# Redesigning a nanobody against a phosphohexomutase domain

A leucine on a loop of the target, a eukaryotic alpha-D-phosphohexomutase C-terminal domain-containing protein, nestles among the side chains of our starting nanobody. All structures and binding outcomes here are computed, and none has been measured.

Target sequence: MGWSVQKWNELYKDLPSRQVKVEVPDRTAVVTTSEETEALKPLGIQDAISAEIKKYQRGRAFIRPSGTEDVVRVYAEASTQEDADSLGDSVAQLVKSFLGSC

Starting nanobody: QVQLVESGGGLVQAGGSLRLSCAASESLSRIDEMGWFRQAPGPEREFVATINLKSGYTYYRNSVKGRFTISRDNAKNTVYLQMNNMKPEDTAVYYCAADKTDEDDPYDVDIYWGQGTQVTVSS

Structure prediction before any mutation:
Amino acid sequence: MGWSVQKWNELYKDLPSRQVKVEVPDRTAVVTTSEETEALKPLGIQDAISAEIKKYQRGRAFIRPSGTEDVVRVYAEASTQEDADSLGDSVAQLVKSFLGSC
Amino acid sequence: QVQLVESGGGLVQAGGSLRLSCAASESLSRIDEMGWFRQAPGPEREFVATINLKSGYTYYRNSVKGRFTISRDNAKNTVYLQMNNMKPEDTAVYYCAADKTDEDDPYDVDIYWGQGTQVTVSS
């Protein structure tokens, strides 16, 4: 019994994920490492993000400033879509709280 | 190299107040941000409050918002954390932190830490 290429691709898909765009007054207030896996500024935001990540199975989350707009992009993933959505929304709230929102 | 010296920690009863100070070894005008973190037995270090020394913008952890206030005195190169209505869960070692960015490279961020000051809230 063979599986189609499409079916095999579905078996190997990445974890459920969530992307959120957060409008902010000044995106340059966010500075990340060169790998964009950790935020160095604003001071304290990465600790807050890490605390949210730990609430979820296989949770990961990143933030990065847009190159062109006053927007910070949030990426989150977790074991289920529900958890990825919750993590992404929580990190988006952290961004709004640290930087303010428009 | 920025040196940070915390002071003002101690024992306080629940509902009481303390004021922490963090004296920097150089002018606050040469520092981008300063803030307070805390580490209690068991839990990991957590963010408490920050101030952007260029813009004056402040941010607080939700659990301390309305109770704690971060402020600065440029003449003394010092940042303060006024802690009011303190609770047993505020018990921790409090650390001051500061960051500076190289003017020529915004990705070159140095972070400096103080040695910590113990705060204990008794019931």
């Amino acid at each position: 019994m063979g599986w189609s290429v499409q079916k095999w691709n579905e078996l190997y898909k990445d974890l459920p994920s969530r992307q959120v765009k957060v409008e902010v007054p000044d995106r340059t207030a966010v500075v990340t490492t060169s790998e964009e896996t950790e935020a160095l500024k604003p001071l304290g935001i990465q600790d807050a993000i890490s605390a949210e990540i730990k609430k979820y199975q296989r949770g990961r989350a990143f933030i990065r400033p847009s190159g062109t707009e006053d927007v910070v992009r949030v990426y989150a993933e977790a074991s289920t879509q529900e958890d990825a959505d919750s993590l992404g929304d929580s990190v988006a709230q952290l961004v709004k709280s640290f930087l303010g929102s428009c | 190299q920025v040196q940070l010296v915390e002071s003002g920690g101690g024992l306080v009863q629940a509902g009481g107040s303390l004021r922490l100070s963090c004296a920097a070894s150089e002018s606050l005008s040469r520092i981008d941000e300063m803030g307070w973190f805390r580490q209690a037995p068991g839990p990991e270090r957590e963010f408490v409050a920050t101030i952007n020394l260029k813009s004056g913008y402040t941010y607080y952890r939700n659990s301390v918002k309305g109770r704690f206030t971060i402020s600065r005195d440029n003449a003394k190169n010092t940042v303060y954390l006024q802690m009011n209505n303190m609770k047993p869960e505020d018990t921790a070692v409090y650390y001051c932190a500061a960051d500076k960015t190289d003017e020529d490279d915004p990705y070159d961020v140095d972070i400096y830490w103080g040695q910590g000051t113990q705060v204990t809230v008794s019931s």

Numbering is sequential along each chain, and residues belong to the nanobody unless marked as the target's. That leucine, target L43, meets E33, F37 and T50. Nearby, F47 and Y59 rest on target F98 in a helix.

1. D32→W, in CDR1, gives a poorer predicted binder than the starting design. The aspartate forms a salt bridge with target K41, while the tryptophan variant cannot be placed reliably. Lost charge, added bulk or both could be responsible.

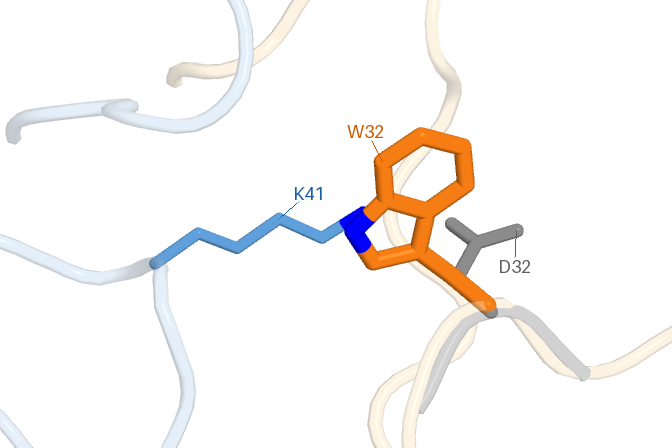
D32→W overlaid on the earlier pose near target K41, with the old side chain gray, the new one orange and target residues blue. Throughout, dashed lines are the polar contacts of just the one model drawn; the text counts only contacts that most of the models share.

2. T50→M/Y59→L, both in CDR2, makes a poorer predicted binder. T50 sits against target L43, and Y59 against target S97 and F98. No dependable pose emerges for the new design, and the two effects cannot be separated.

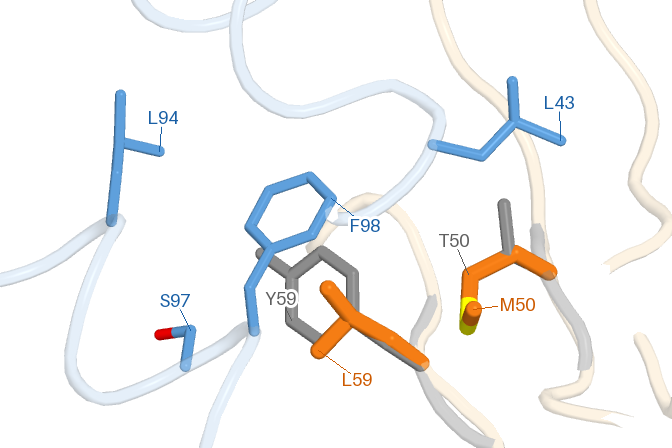
T50→M/Y59→L overlaid on the earlier pose near target L43, S97 and F98.

3. With D32→S/T50→I, the nanobody is a poorer predicted binder. Serine removes the charge facing target K41, and isoleucine enlarges a neighbor of target L43. The resulting arrangement is uncertain, and either replacement might contribute.

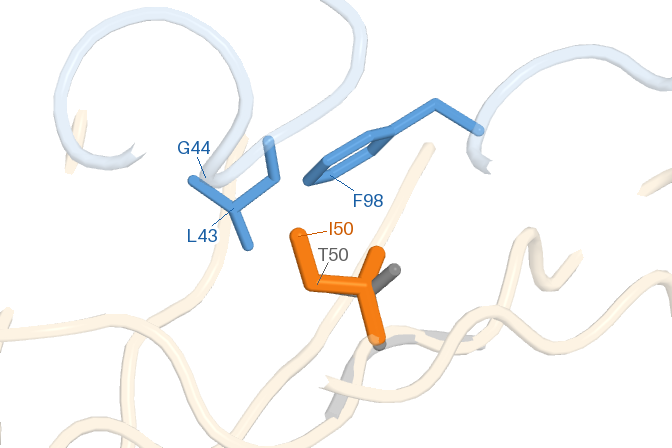
T50→I overlaid on the earlier pose near target L43, G44 and F98.

4. D32→A yields a poorer predicted binder, with no trustworthy pose. Since small and large neutral replacements both fall short, the salt bridge to target K41 probably matters in the starting design, which remains the running best.

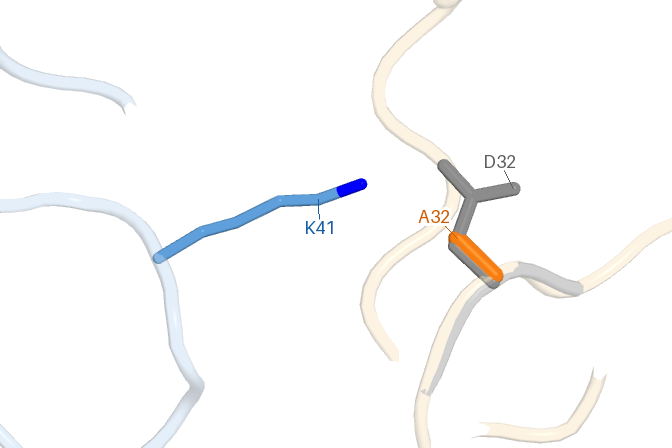
D32→A overlaid on the earlier pose near target K41.

5. Y57→M/Y107→F produces a better predicted binder and becomes the running best. In CDR2, Y57 only grazes target F98, L99 and G100, whereas flexible methionine settles against the latter two. In CDR3, Y107 rests on target T32, but phenylalanine just brushes target V31, which V109 now contacts. Either replacement could supply the gain.

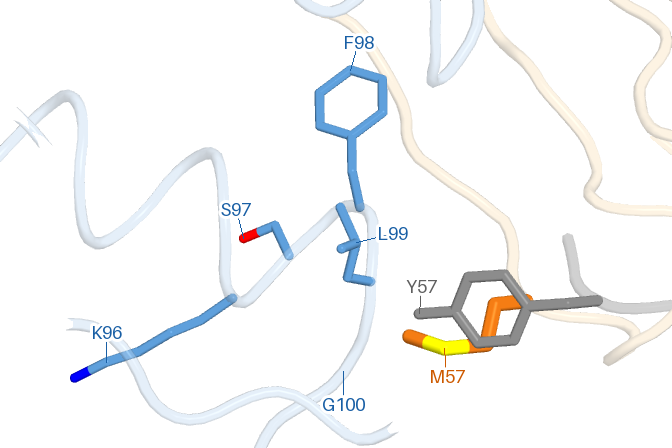
Y57→M beside target F98, L99 and G100.

6. Y59→L is a poorer predicted binder than the new running best. The tyrosine lies across target L94, S97 and F98, and with leucine the pose becomes uncertain. Leucine may fit this patch of helix less well than a flat ring.

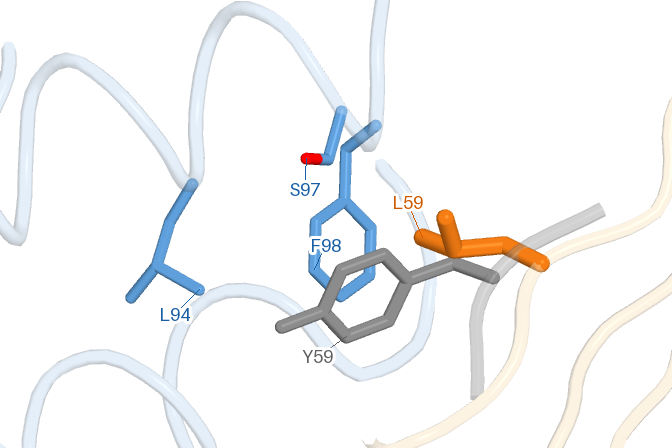
Y59→L beside target L94, S97 and F98.

7. G35→H, in CDR1, gives a far poorer predicted binder. Glycine lies just within reach of target L43. The variant has no reliable placement, but a histidine ring would plausibly intrude on the space that leucine occupies.

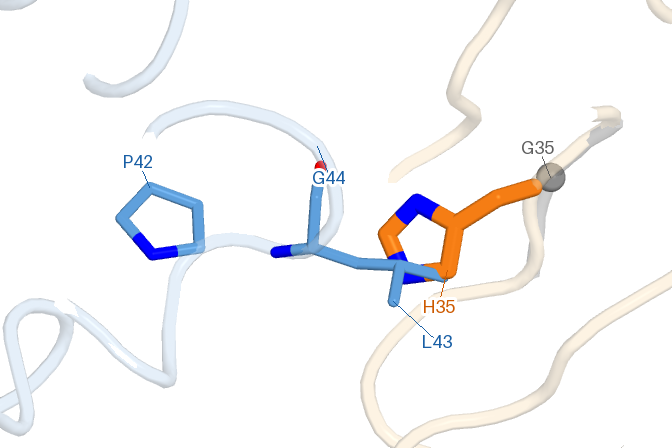
G35→H overlaid on the earlier pose near target P42, L43 and G44.

8. The CDR3 pair D99→L/I111→H makes a better predicted binder, and both replacements join the running best. D99 contacts target K41, while leucine also reaches target L43, a natural hydrophobic partner. I111 merely skims target L40 and L43, whereas histidine leans on target L40 and hydrogen-bonds to its backbone. In the framework, F37 meets target D47, R45 forms a salt bridge with it, and E44 recovers its starting salt bridge to target K54. Neither replacement can be credited alone.

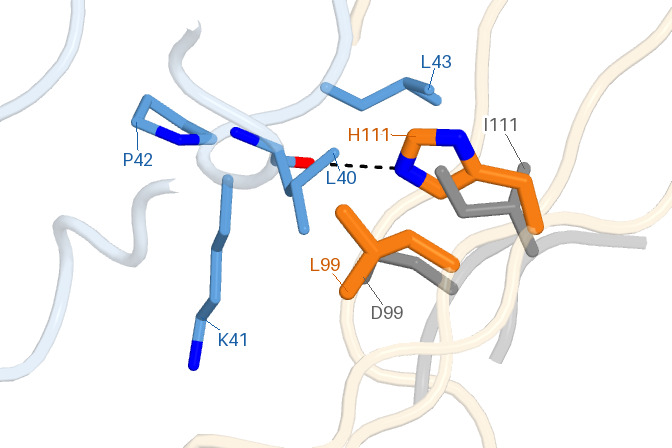
D99→L/I111→H beside target L40, K41, P42 and L43.

9. A97→W, in CDR3, results in a much poorer predicted binder. Alanine's methyl group touches target L43, and no convincing complex emerges with tryptophan. There is probably too little room for its double ring.

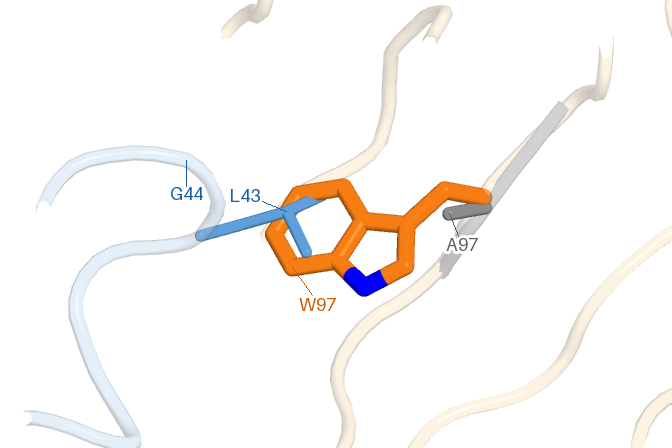
A97→W overlaid on the earlier pose near target L43 and G44.

10. H111→L is a comparable predicted binder, so the running best keeps histidine. Leucine gives up the packing and hydrogen bond at target L40 and only grazes target L43. Target D47 loses its salt bridge with R45 but gains a backbone hydrogen bond with F47, which may compensate.

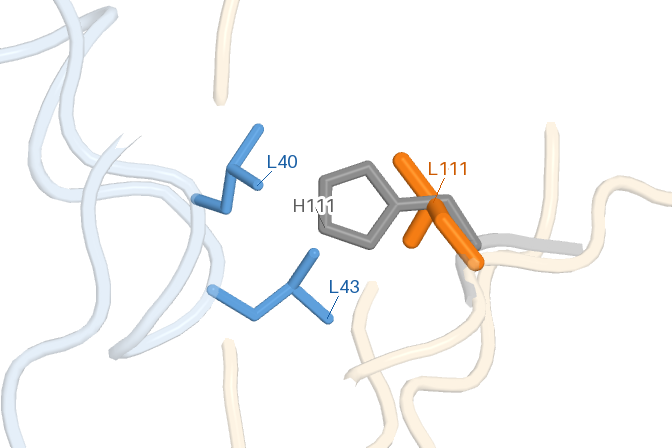
H111→L beside target L40 and L43.

11. E33→W/H111→V leaves a far poorer predicted binder. E33, in CDR1, lies against target P42 and L43 and hydrogen-bonds to the latter's backbone, as H111 does at target L40. Replacing both polar side chains may unseat this loop, though the new pose is too uncertain to tell.

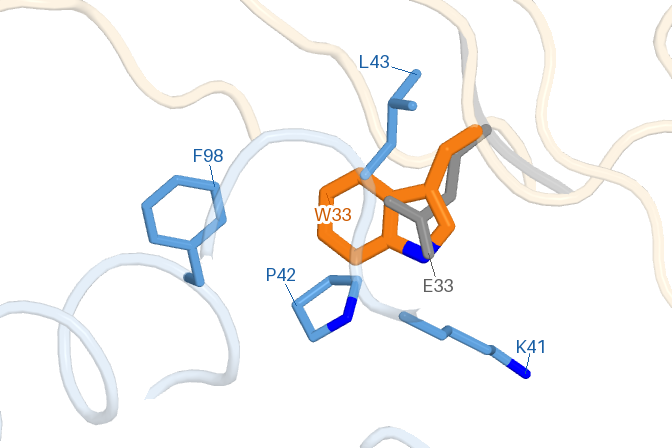
E33→W overlaid on the earlier pose near target K41, P42 and L43.

12. Y59→N gives a far better predicted binder and is carried forward. Tyrosine simply rests on target S97 and F98. Asparagine keeps the contact with target F98 and adds hydrogen bonds to target S97, including its backbone. A short amide seems well matched to these polar groups, offering something the leucine tried earlier cannot.

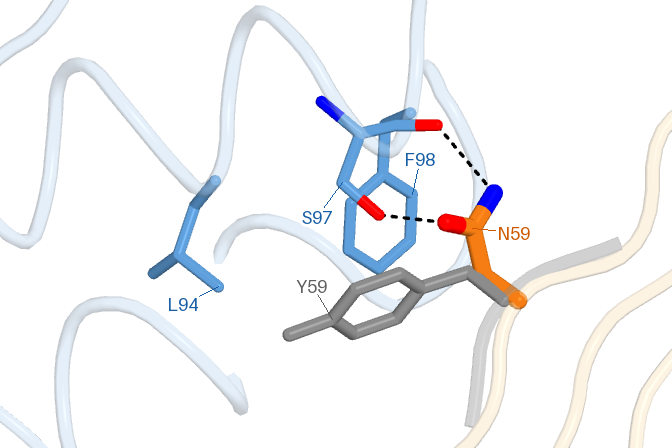
Y59→N beside target L94, S97 and F98.

13. With T50→L/F107→W, the design is a much poorer predicted binder. In the running best, T50 contacts target L43 and F107 sits on target V31. Both replacements add bulk, so crowding is plausible, but without a credible pose neither can be singled out.

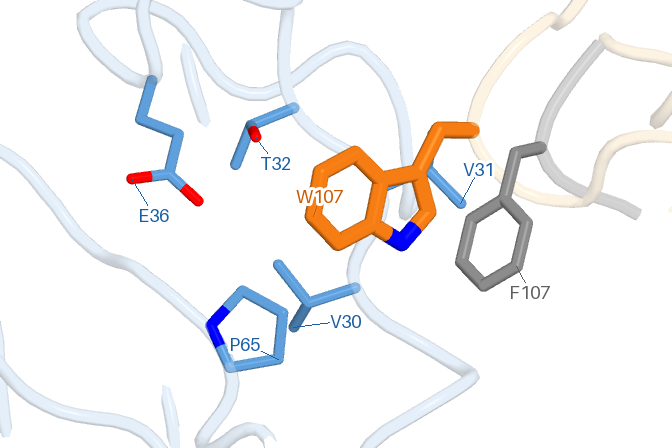
F107→W overlaid on the earlier pose near target V30, V31 and T32.

14. E33→I makes a far poorer predicted binder, with no dependable placement. Isoleucine might seem suited to target P42 and L43, but its side chain cannot reproduce glutamate's hydrogen bond to the backbone there. Polar recognition appears to matter more here than added hydrophobic surface.

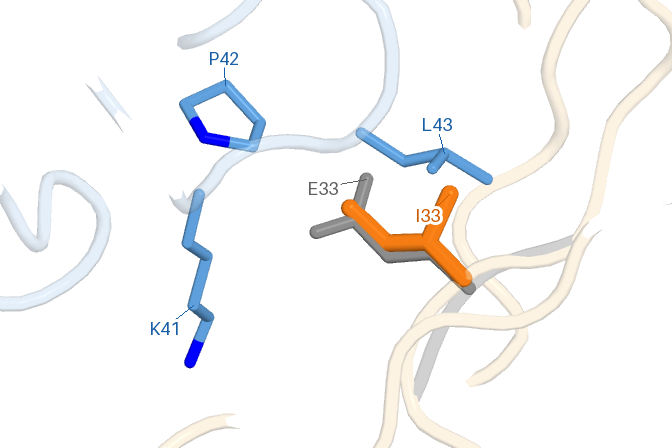
E33→I overlaid on the earlier pose near target K41, P42 and L43.

15. N59→F is a poorer predicted binder. Phenylalanine still covers target S97 and F98, but the hydrogen bonds disappear and M57 loses touch with target L99. This supports the idea that asparagine's advantage lies in its amide.

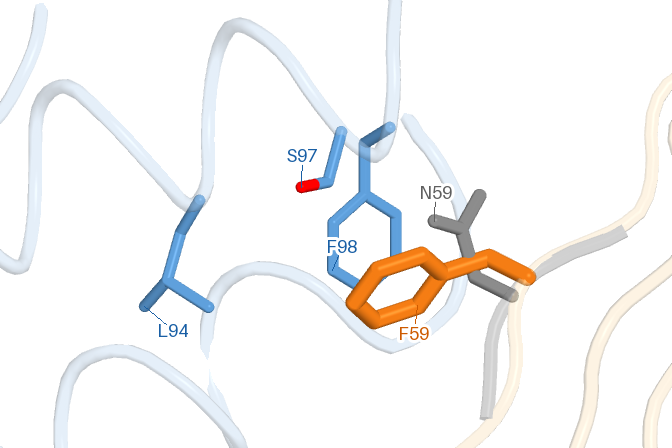
N59→F beside target L94, S97 and F98.

16. E33→K/L99→P yields a much poorer predicted binder. Lysine reverses the charge beside the backbone of target L43, while proline removes the leucine touching target K41 and L43 and may distort CDR3. The pose is unresolved, as is each replacement's share of the loss.

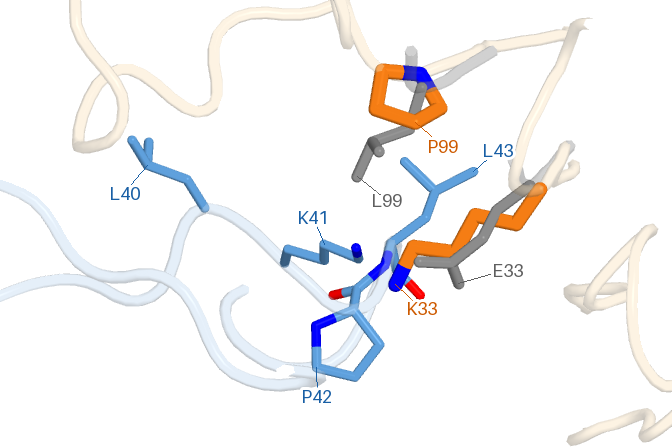
E33→K/L99→P overlaid on the earlier pose near target K41, P42 and L43.

17. T50→I on its own gives a poorer predicted binder. Both side chains touch target L43, but contacts shift elsewhere. D32 regains its salt bridge to target K41, E44 meets target A51, and F47 trades target G44 for target S97. Meanwhile, F37 and R45 lose target D47. The larger side chain may nudge the nanobody into a less favorable position.

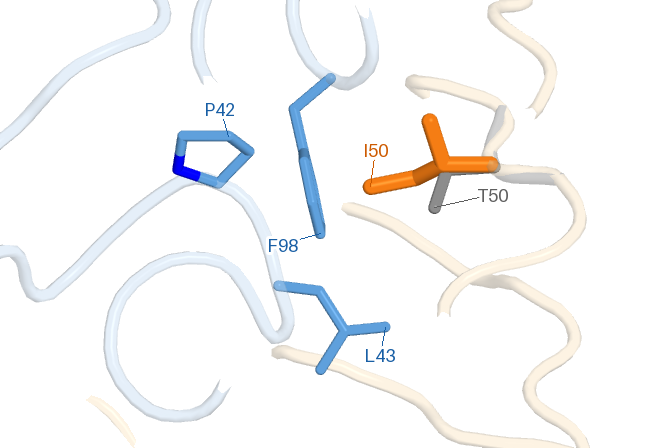
T50→I near target P42, L43 and F98, with the old binder overlaid on the new pose.

18. D32→N/N59→Y produces a poorer predicted binder. D32 only brushes target K41 in the running best, and its replacement finds no steady partner. Tyrosine rests on target S97 and F98 without asparagine's hydrogen bonds. That loss is the likelier cause, given design 12.

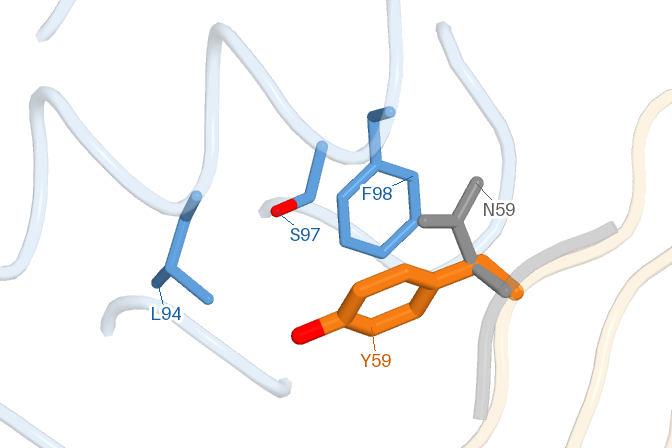
N59→Y beside target L94, S97 and F98.

The overall best is design 12, which carries Y57→M/Y59→N/D99→L/Y107→F/I111→H. It is a far better predicted binder than the start, with a confidently modelled interface.

Final sequence: QVQLVESGGGLVQAGGSLRLSCAASESLSRIDEMGWFRQAPGPEREFVATINLKSGMTNYRNSVKGRFTISRDNAKNTVYLQMNNMKPEDTAVYYCAALKTDEDDPFDVDHYWGQGTQVTVSS

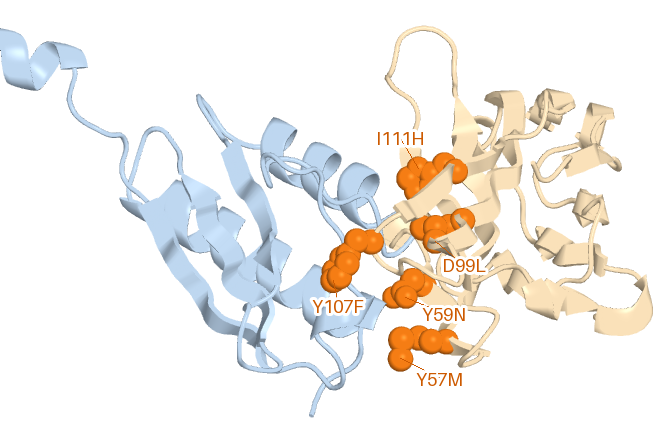
The final complex, with the target pale blue, the nanobody pale orange and side chains that differ from the start as orange spheres.

For this target, the predictions favor a close fit around its L43: small residues at nanobody positions 35 and 97, threonine at 50, hydrophobic F37 and L99, and glutamate at 33 to reach the loop's backbone. At target S97 and F98, they favor the hydrogen-bonding amide of N59, the clearest gain from a single replacement.

Around this core, F47, M57, F107 and V109 supply nonpolar contacts, and E44 and R45 pair with target K54 and D47, though none was tested alone. Position 111 accepts histidine or leucine. The predictions argue against adding bulk at 35, 50 or 97, trading the polar side chains at 33 and 59 for hydrophobic ones, and removing D32's charge while it pairs with target K41.